The target is a DUF4174 domain-containing protein from Paracoccaceae.

Target sequence: MLRATLIALIAATALPATAQEVLDEYLWQARPIVLFANSPNDPRLVQQLDMLTQAERDLEERDVVIIVDTDDESDLRTEFRPQDFQFLLIGKDGQVQYRRPDPVPVRELVRVIDRMPLRRQEMGRN

Starting binder: DDEEEEEEEEEEEEEEDEKEEDLELLEMMMKRFEEYVIRTLKRLAKLLKEAESGDGSSEEAEEIEKILKKFLKNMKRLMKRFYDILKRLLSL

Computed backbone of the complex, before any changes:
């Protein structure tokens, strides 16, 4: 398929988009969770991923996508400047809705998402 | 009968609150889209200026095409959500 030609050109440039441009792909469609850590072996990152994988149905229902960022030079880190482990939740409207320096329990995540305006609309407001 | 009347009043108040929330949601979506349009136009203007300074580079043209494709995709997503909310506001 000729769509592969455009993908190959993006890879050939090797430069990531700005943080805004990376997140704009999710506008109106998904709620990114960005997990910043200095290493893929960070105990807080491991703990957070374990919590999230056990709640896959809750995350899928809410259109959550998980982005793990352990790259020191990423556009996301340049924009958000985490010091260490960081949990970041972005709404479908592209705005940062929740940010914590520690792992977030799924119950809290669900509560935060279910109060978002677009989530309330999706649930039919019952 | 008193319970029925109270339920009807609560239902009407709830419908009005939902309509207000939908209107606020439409407004928020338009504001975020406007911000996205402005960001996109600034990026396109920069690429066009760079293409003008260079020898008509095909690299800038390919990046412009990529940006326009993403913009169209995001506009379609917005339109779908806007329509869904508007349909609820106008439906019985």
């Amino acid at each position: 398929m000729l769509r592969a030609t455009l993908i190959a050109l993006i890879a050939a440039t090797a430069l990531p988009a700005t943080a805004q441009e990376v997140l704009d792909e999710y506008l109106w469609q998904a709620r990114p969770i960005v997990l910043f850590a200095n290493s893929p072996n960070d105990p807080r990152l491991v703990q957070q991923l374990d919590m999230l994988t056990q709640a896959e149905r809750d995350l899928e229902e809410r259109d959550v996508v998980i982005i793990v960022d352990t790259d020191d030079e990423s556009d996301l880190r340049t924009e958000f400047r985490p010091q260490d482990f960081q949990f970041l939740l972005i709404g479908k409207d592209g705005q940062v809705q929740y940010r914590r320096p520690d792992p977030v329990p799924v119950r809290e995540l669900v509560r935060v998402i279910d109060r978002m305006p677009l989530r309330r609309q999706e649930m039919g407001r019952n | 009968d008193d319970e029925e009347e109270e339920e009807e009043e609560e239902e009407e108040e709830e419908e009005e609150d939902e309509k207000e929330e939908d209107l606020e949601l439409l407004e928020m979506m338009m504001k975020r889209f406007e911000e996205y349009v402005i960001r996109t136009l600034k990026r396109l203007a920069k690429l066009l200026k760079e293409a003008e300074s260079g020898d008509g580079s095909s690299e800038e043209a390919e990046e412009i095409e990529k940006i326009l494709k993403k913009f169209l995709k995001n506009m379609k997503r917005l339109m779908k959500r806007f329509y869904d909310i508007l349909k609820r506001l106008l439906s019985l």

All structures and binding outcomes below are computational predictions, and none has been measured.

## Mutant 1: E18R/N74V

In the starting binder, E18 rests against target R125, and N74 hydrogen-bonds to the backbone of target D24. The pair of mutations is predicted to be beneficial and becomes the running best.

The binder shifts: R18 has no lasting contact, V74 packs against target L27, and binder R77 gains a hydrogen bond to that leucine's backbone. Valine plausibly suits this nonpolar neighbor, though neither mutation is tested alone.

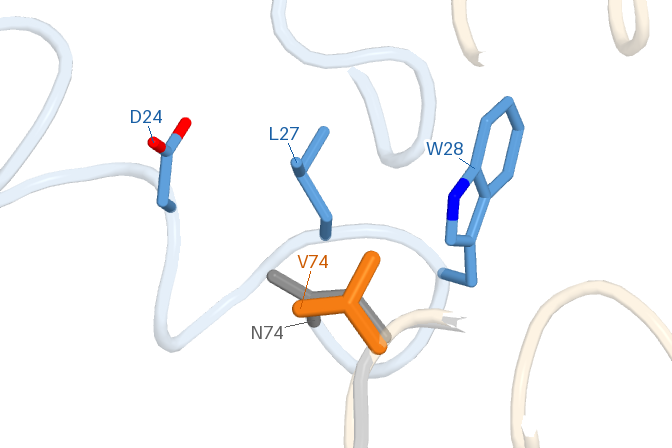
N74V near target D24, L27 and W28, with the old binder overlaid on the new pose (old side chain gray, new one orange, target residues blue). Throughout, dashed lines are the polar contacts of just the one model drawn; a bond that most other predictions lack is treated as absent in the text.

## Mutant 2: E52A/R88N

Binder E52 makes no steady contact, and R88 only grazes target Q121. The change is predicted to be neutral, so mutant 1 stays the running best.

A52 is likewise free of the target and N88 still just brushes Q121, suggesting that neither site contributes much.

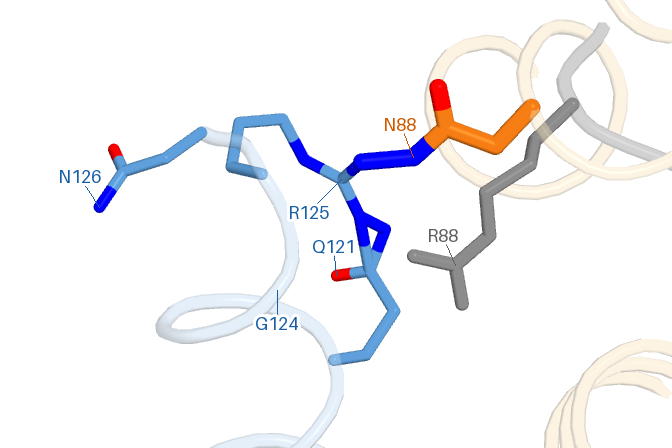
R88N with target Q121, G124, R125 and N126.

## Mutant 3: E59I/R77I

Binder E59 lightly touches target I10 and A14. R77 hydrogen-bonds to target Q29 and the backbone of E25 and L27, and lies against W28 and Q29. Predicted affinity decreases, and both mutations are dropped.

I59 has no stable contact. I77 keeps the packing, but its side chain cannot donate hydrogen bonds, the likelier cause of the decline. The pose also moves, separating binder V74 from target L27.

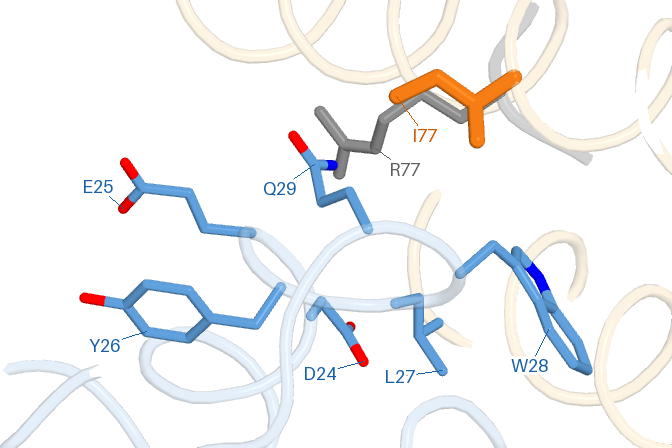
R77I beside target D24 through Q29.

## Mutant 4: M28R

Binder M28 sits against target D93. Arginine here is computed to be unfavorable and is not kept.

Instead of pairing with the aspartate, R28 packs on target P117, and in the shifted pose binder R32 loses its salt bridge to D93. A second positive charge one helical turn from R32 may disturb that pairing.

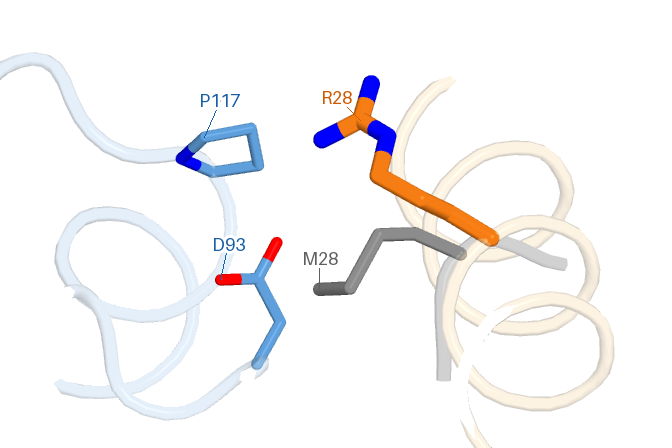
M28R with target D93 and P117, the old binder overlaid on the new pose.

## Mutant 5: K70R

Binder K70 donates a hydrogen bond to the backbone of target E21. With arginine, predicted affinity increases, making this the running best.

R70 lies against target D24 and E25. Its broad guanidinium group probably covers this acidic patch better than lysine's small amine, while keeping the positive charge.

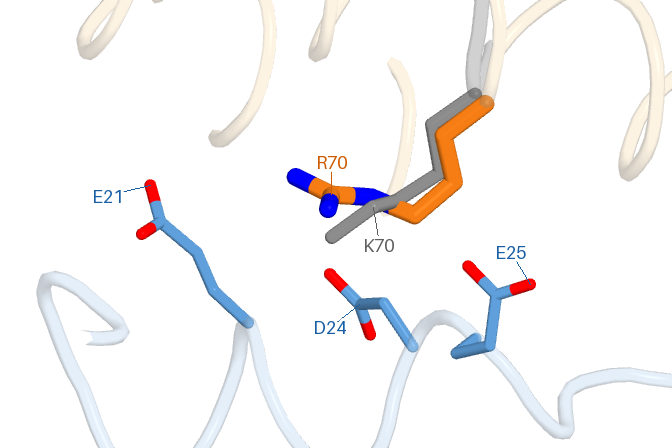
K70R with target E21, D24 and E25.

## Mutant 6: R77E

Binder R77 still hydrogen-bonds to target E25, L27 and Q29, and packs against W28 and Q29. The charge reversal is predicted to be deleterious and is discarded.

E77 keeps only the packing on Q29. The binder moves, its K73 picks up target Q29, and its R32 loses the bridge to target D93. Like isoleucine, glutamate cannot donate to backbone carbonyls, which likely explains why both fare worse.

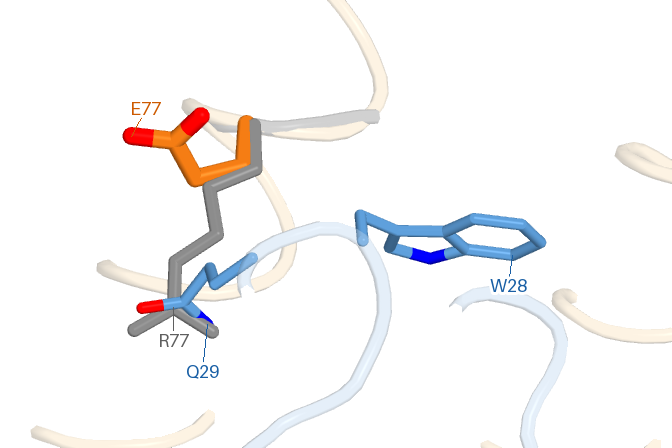
R77E with target W28 and Q29, the old binder overlaid on the new pose.

## Mutant 7: Y36G/R81K

Binder Y36 covers target D24 and L27. R81 packs against target L118 and forms a salt bridge with E122, close to the like-charged K92. This mutant is computed to be strongly unfavorable, and mutant 5 remains the running best.

No reliable pose emerges, so the new contacts are unknown. Glycine removes an aromatic ring and tends to weaken helices, while lysine has less reach than arginine. Either or both could be responsible.

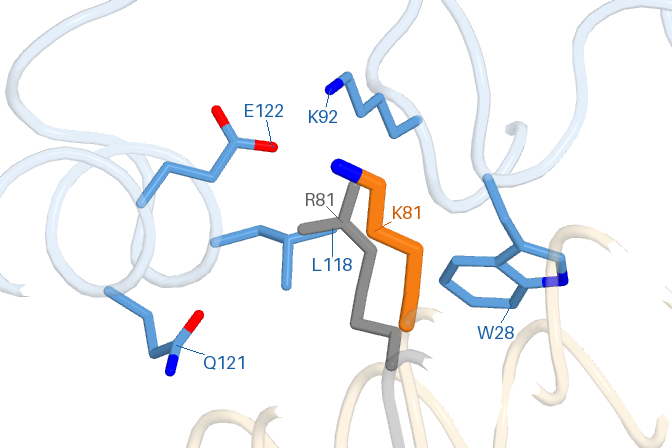
R81K overlaid on the earlier design's pose, with target W28, K92, L118, Q121 and E122.

## Mutant 8: R77M/D84Q

Binder R77 holds the target's E25–Q29 stretch, and D84 forms a salt bridge with target R125. Predicted affinity decreases sharply, so neither mutation is kept.

M77 packs only on target Q29, Q84 merely skims target Q121, and the binder rearranges much as in mutant 6. Again the hydrogen bonds from position 77 are missing, and losing the R125 bridge may add to the cost.

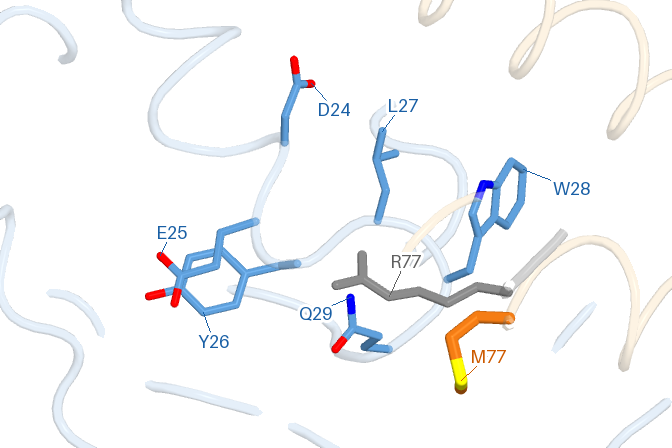
R77M beside target D24 through Q29.

## Mutant 9: R39T

Binder R39 lies along target Q20 and makes a salt bridge with D24. Threonine is predicted to be deleterious, leaving the running best unchanged.

Short and uncharged, T39 hardly reaches Q20. The pose shifts and binder R43 pairs with D24 instead, apparently without making up the loss.

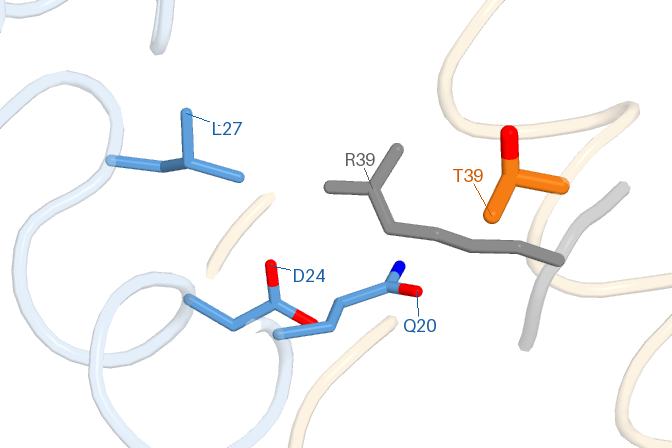
R39T with target Q20, D24 and L27.

## Mutant 10: K73R/R88N

Binder K73 makes glancing contact with target E25, as R88 does with target Q121 and G124. Together the mutations are computed to be favorable, and both join the running best.

R73 forms a salt bridge with E25, while N88 stays marginal. The new bridge is the likelier source of the gain, since R88N was part of the neutral mutant 2, although K73R is never tested alone.

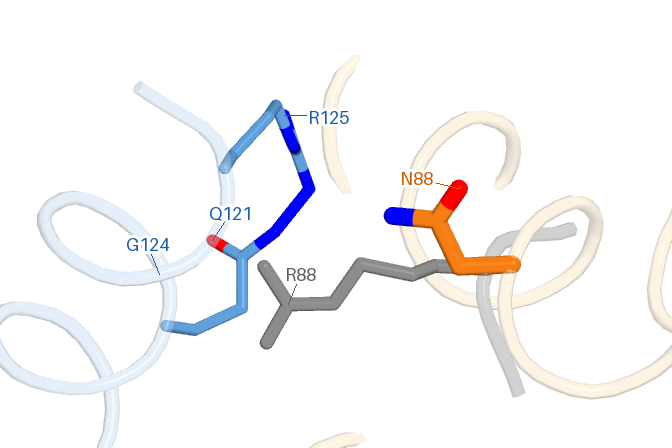
R88N with target Q121, G124 and R125.

## Mutant 11: E50M

Binder E50 has no persistent contact with the target. Predicted affinity is essentially unchanged, and the mutation is left out.

M50 finds no partner either, so the added hydrophobic surface presumably goes unused.

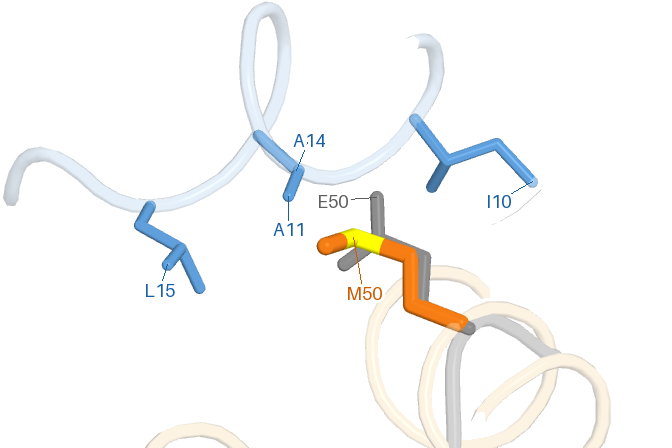
E50M with target I10, A11, A14 and L15, the old binder overlaid on the new pose.

## Mutant 12: R70H

Binder R70 rests on target D24 and E25. Histidine is predicted to be strongly deleterious, and arginine stays.

H70 touches the same residues and even hydrogen-bonds to the D24 backbone, but binder R73 loses its bridge to E25. Histidine is shorter and mostly uncharged at neutral pH. Taken with K70R, this suggests that the site favors a long, positive side chain.

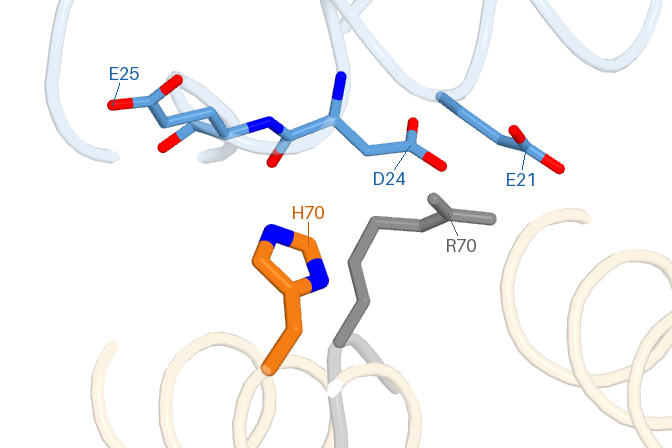
R70H with target E21, D24 and E25.

## Mutant 13: M29L/R32T

Binder M29 packs against target W28. R32 touches target W28, D93 and Q95, with a salt bridge to D93. Predicted affinity decreases, and mutant 10 remains the running best.

L29 still meets W28, and T32 hydrogen-bonds to it and packs on it and target L27. However, the D93 bridge is gone, as is the one from binder R81 to target E122. These losses probably outweigh the new contacts, including a bridge from binder R70 to target E25, but the two mutations cannot be judged separately.

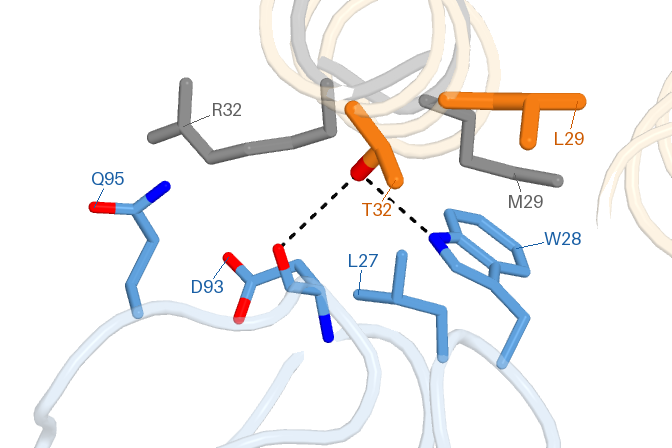
M29L/R32T with target L27, W28, D93 and Q95.

## Mutant 14: F33Q/L78F

Binder F33 has no steady target contact, while L78 leans on target W28. The combination is predicted to be beneficial and takes over as the running best.

Q33 hydrogen-bonds to W28, F78 packs against it, and binder R77 adds a salt bridge to target E25. Tryptophan offers both a polar NH and a broad aromatic face, so either new residue could be helping.

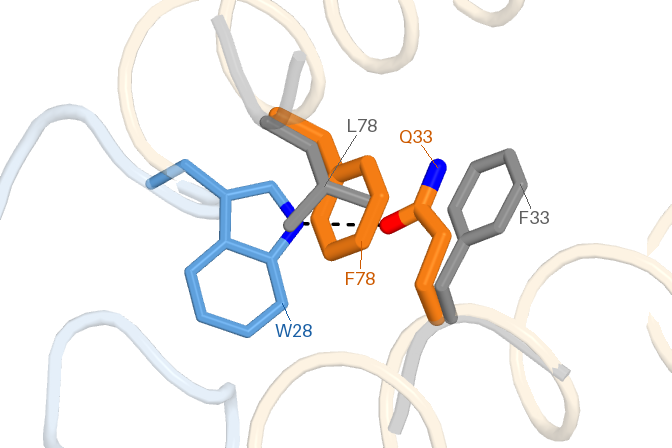
F33Q/L78F around target W28.

## Mutant 15: E60A/D84L

Neither binder E60 nor D84 holds a steady contact in the running best. The pair is computed to be neutral and is not adopted.

A60 just brushes target L15, and L84 has no lasting contact. D84's earlier bridge to target R125 was already absent, which may be why replacing it makes little difference.

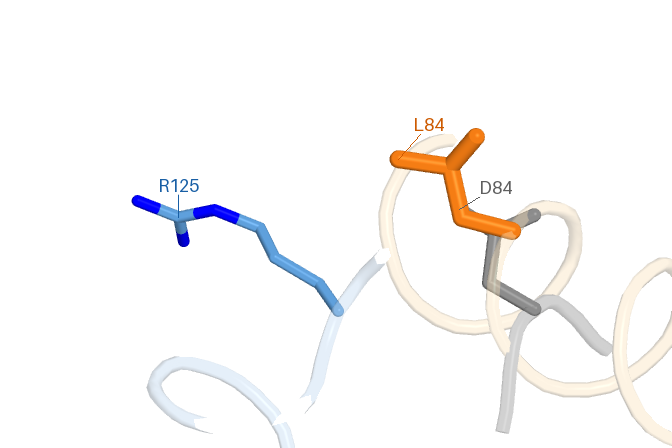
D84L with target R125.

## Mutant 16: G56Q/E60A

Binder G56, in the loop between the helices, and E60 both lack stable target contacts. Predicted affinity stays about the same, so the running best stands.

Q56 and A60 do not engage the target either, consistent with this region lying outside the main interface.

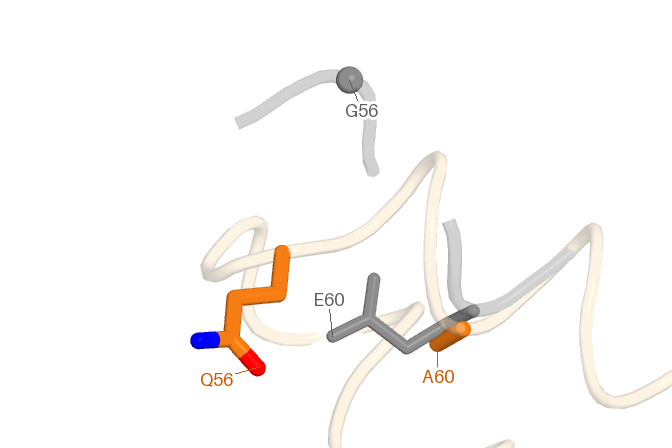
G56Q/E60A, the old binder overlaid on the new pose, with no target residue close enough to draw.

## Mutant 17: D22I

Binder D22 only skims target Q121. Isoleucine is predicted to be neutral and is not carried forward.

I22 touches Q121 just as lightly, probably too little for its chemistry to matter.

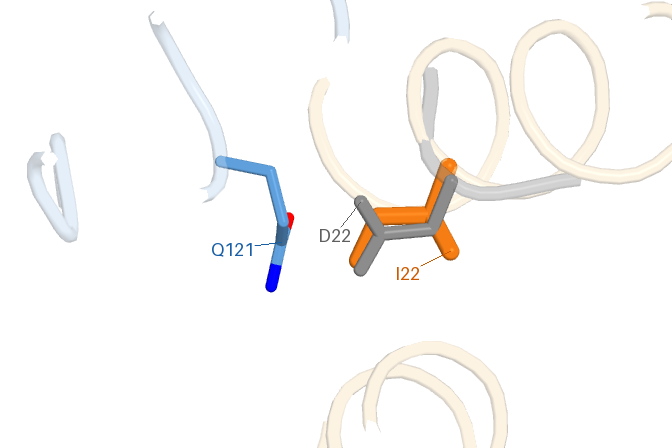
D22I with target Q121.

## Mutant 18: D2A/L23I

Binder D2 and L23 make no sustained contact with the target. The computed effect is negligible, and both mutations are left out.

A2 and I23 also stay clear of the interface, which likely explains the indifference.

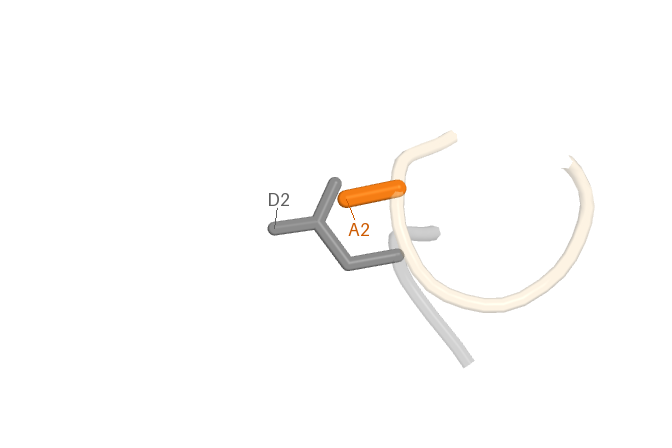
D2A, the old binder overlaid on the new pose, with no target residue close enough to draw.

## What the predictions favor

The best design is mutant 14, which carries E18R/F33Q/K70R/K73R/N74V/L78F/R88N. Its interface is modelled confidently, and its predicted affinity is much higher than the starting binder's.

Final binder: DDEEEEEEEEEEEEEEDRKEEDLELLEMMMKRQEEYVIRTLKRLAKLLKEAESGDGSSEEAEEIEKILKRFLRVMKRFMKRFYDILKNLLSL

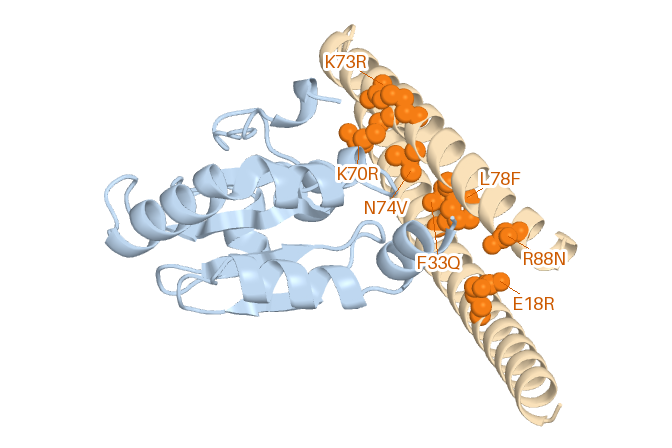
The final complex, with the target pale blue, the binder pale orange and side chains that differ from the start as orange spheres.

The predictions favor a binder that surrounds target L27 and W28 with nonpolar and aromatic side chains: M29, Y36, V74 and F78, with Q33 supplying a hydrogen bond. Binder L25 and I85 add packing along the target's P117–Q121 stretch, though neither was varied.

Around this core, they favor arginines facing the target's acidic residues. Binder R39, R43, R70 and R73 meet target E21, D24 and E25, while R32 pairs with target D93 and R81 with target E122. Binder R77 also hydrogen-bonds to the target backbone, and every mutant replacing it is predicted to bind more weakly.

The main things to avoid are shortening or neutralizing these arginines, especially at 39, 70 and 77, placing another at 28, and combining Y36G with R81K. Changes at peripheral binder positions such as 2, 22, 23, 50, 52, 56 and 60 are predicted to make little difference.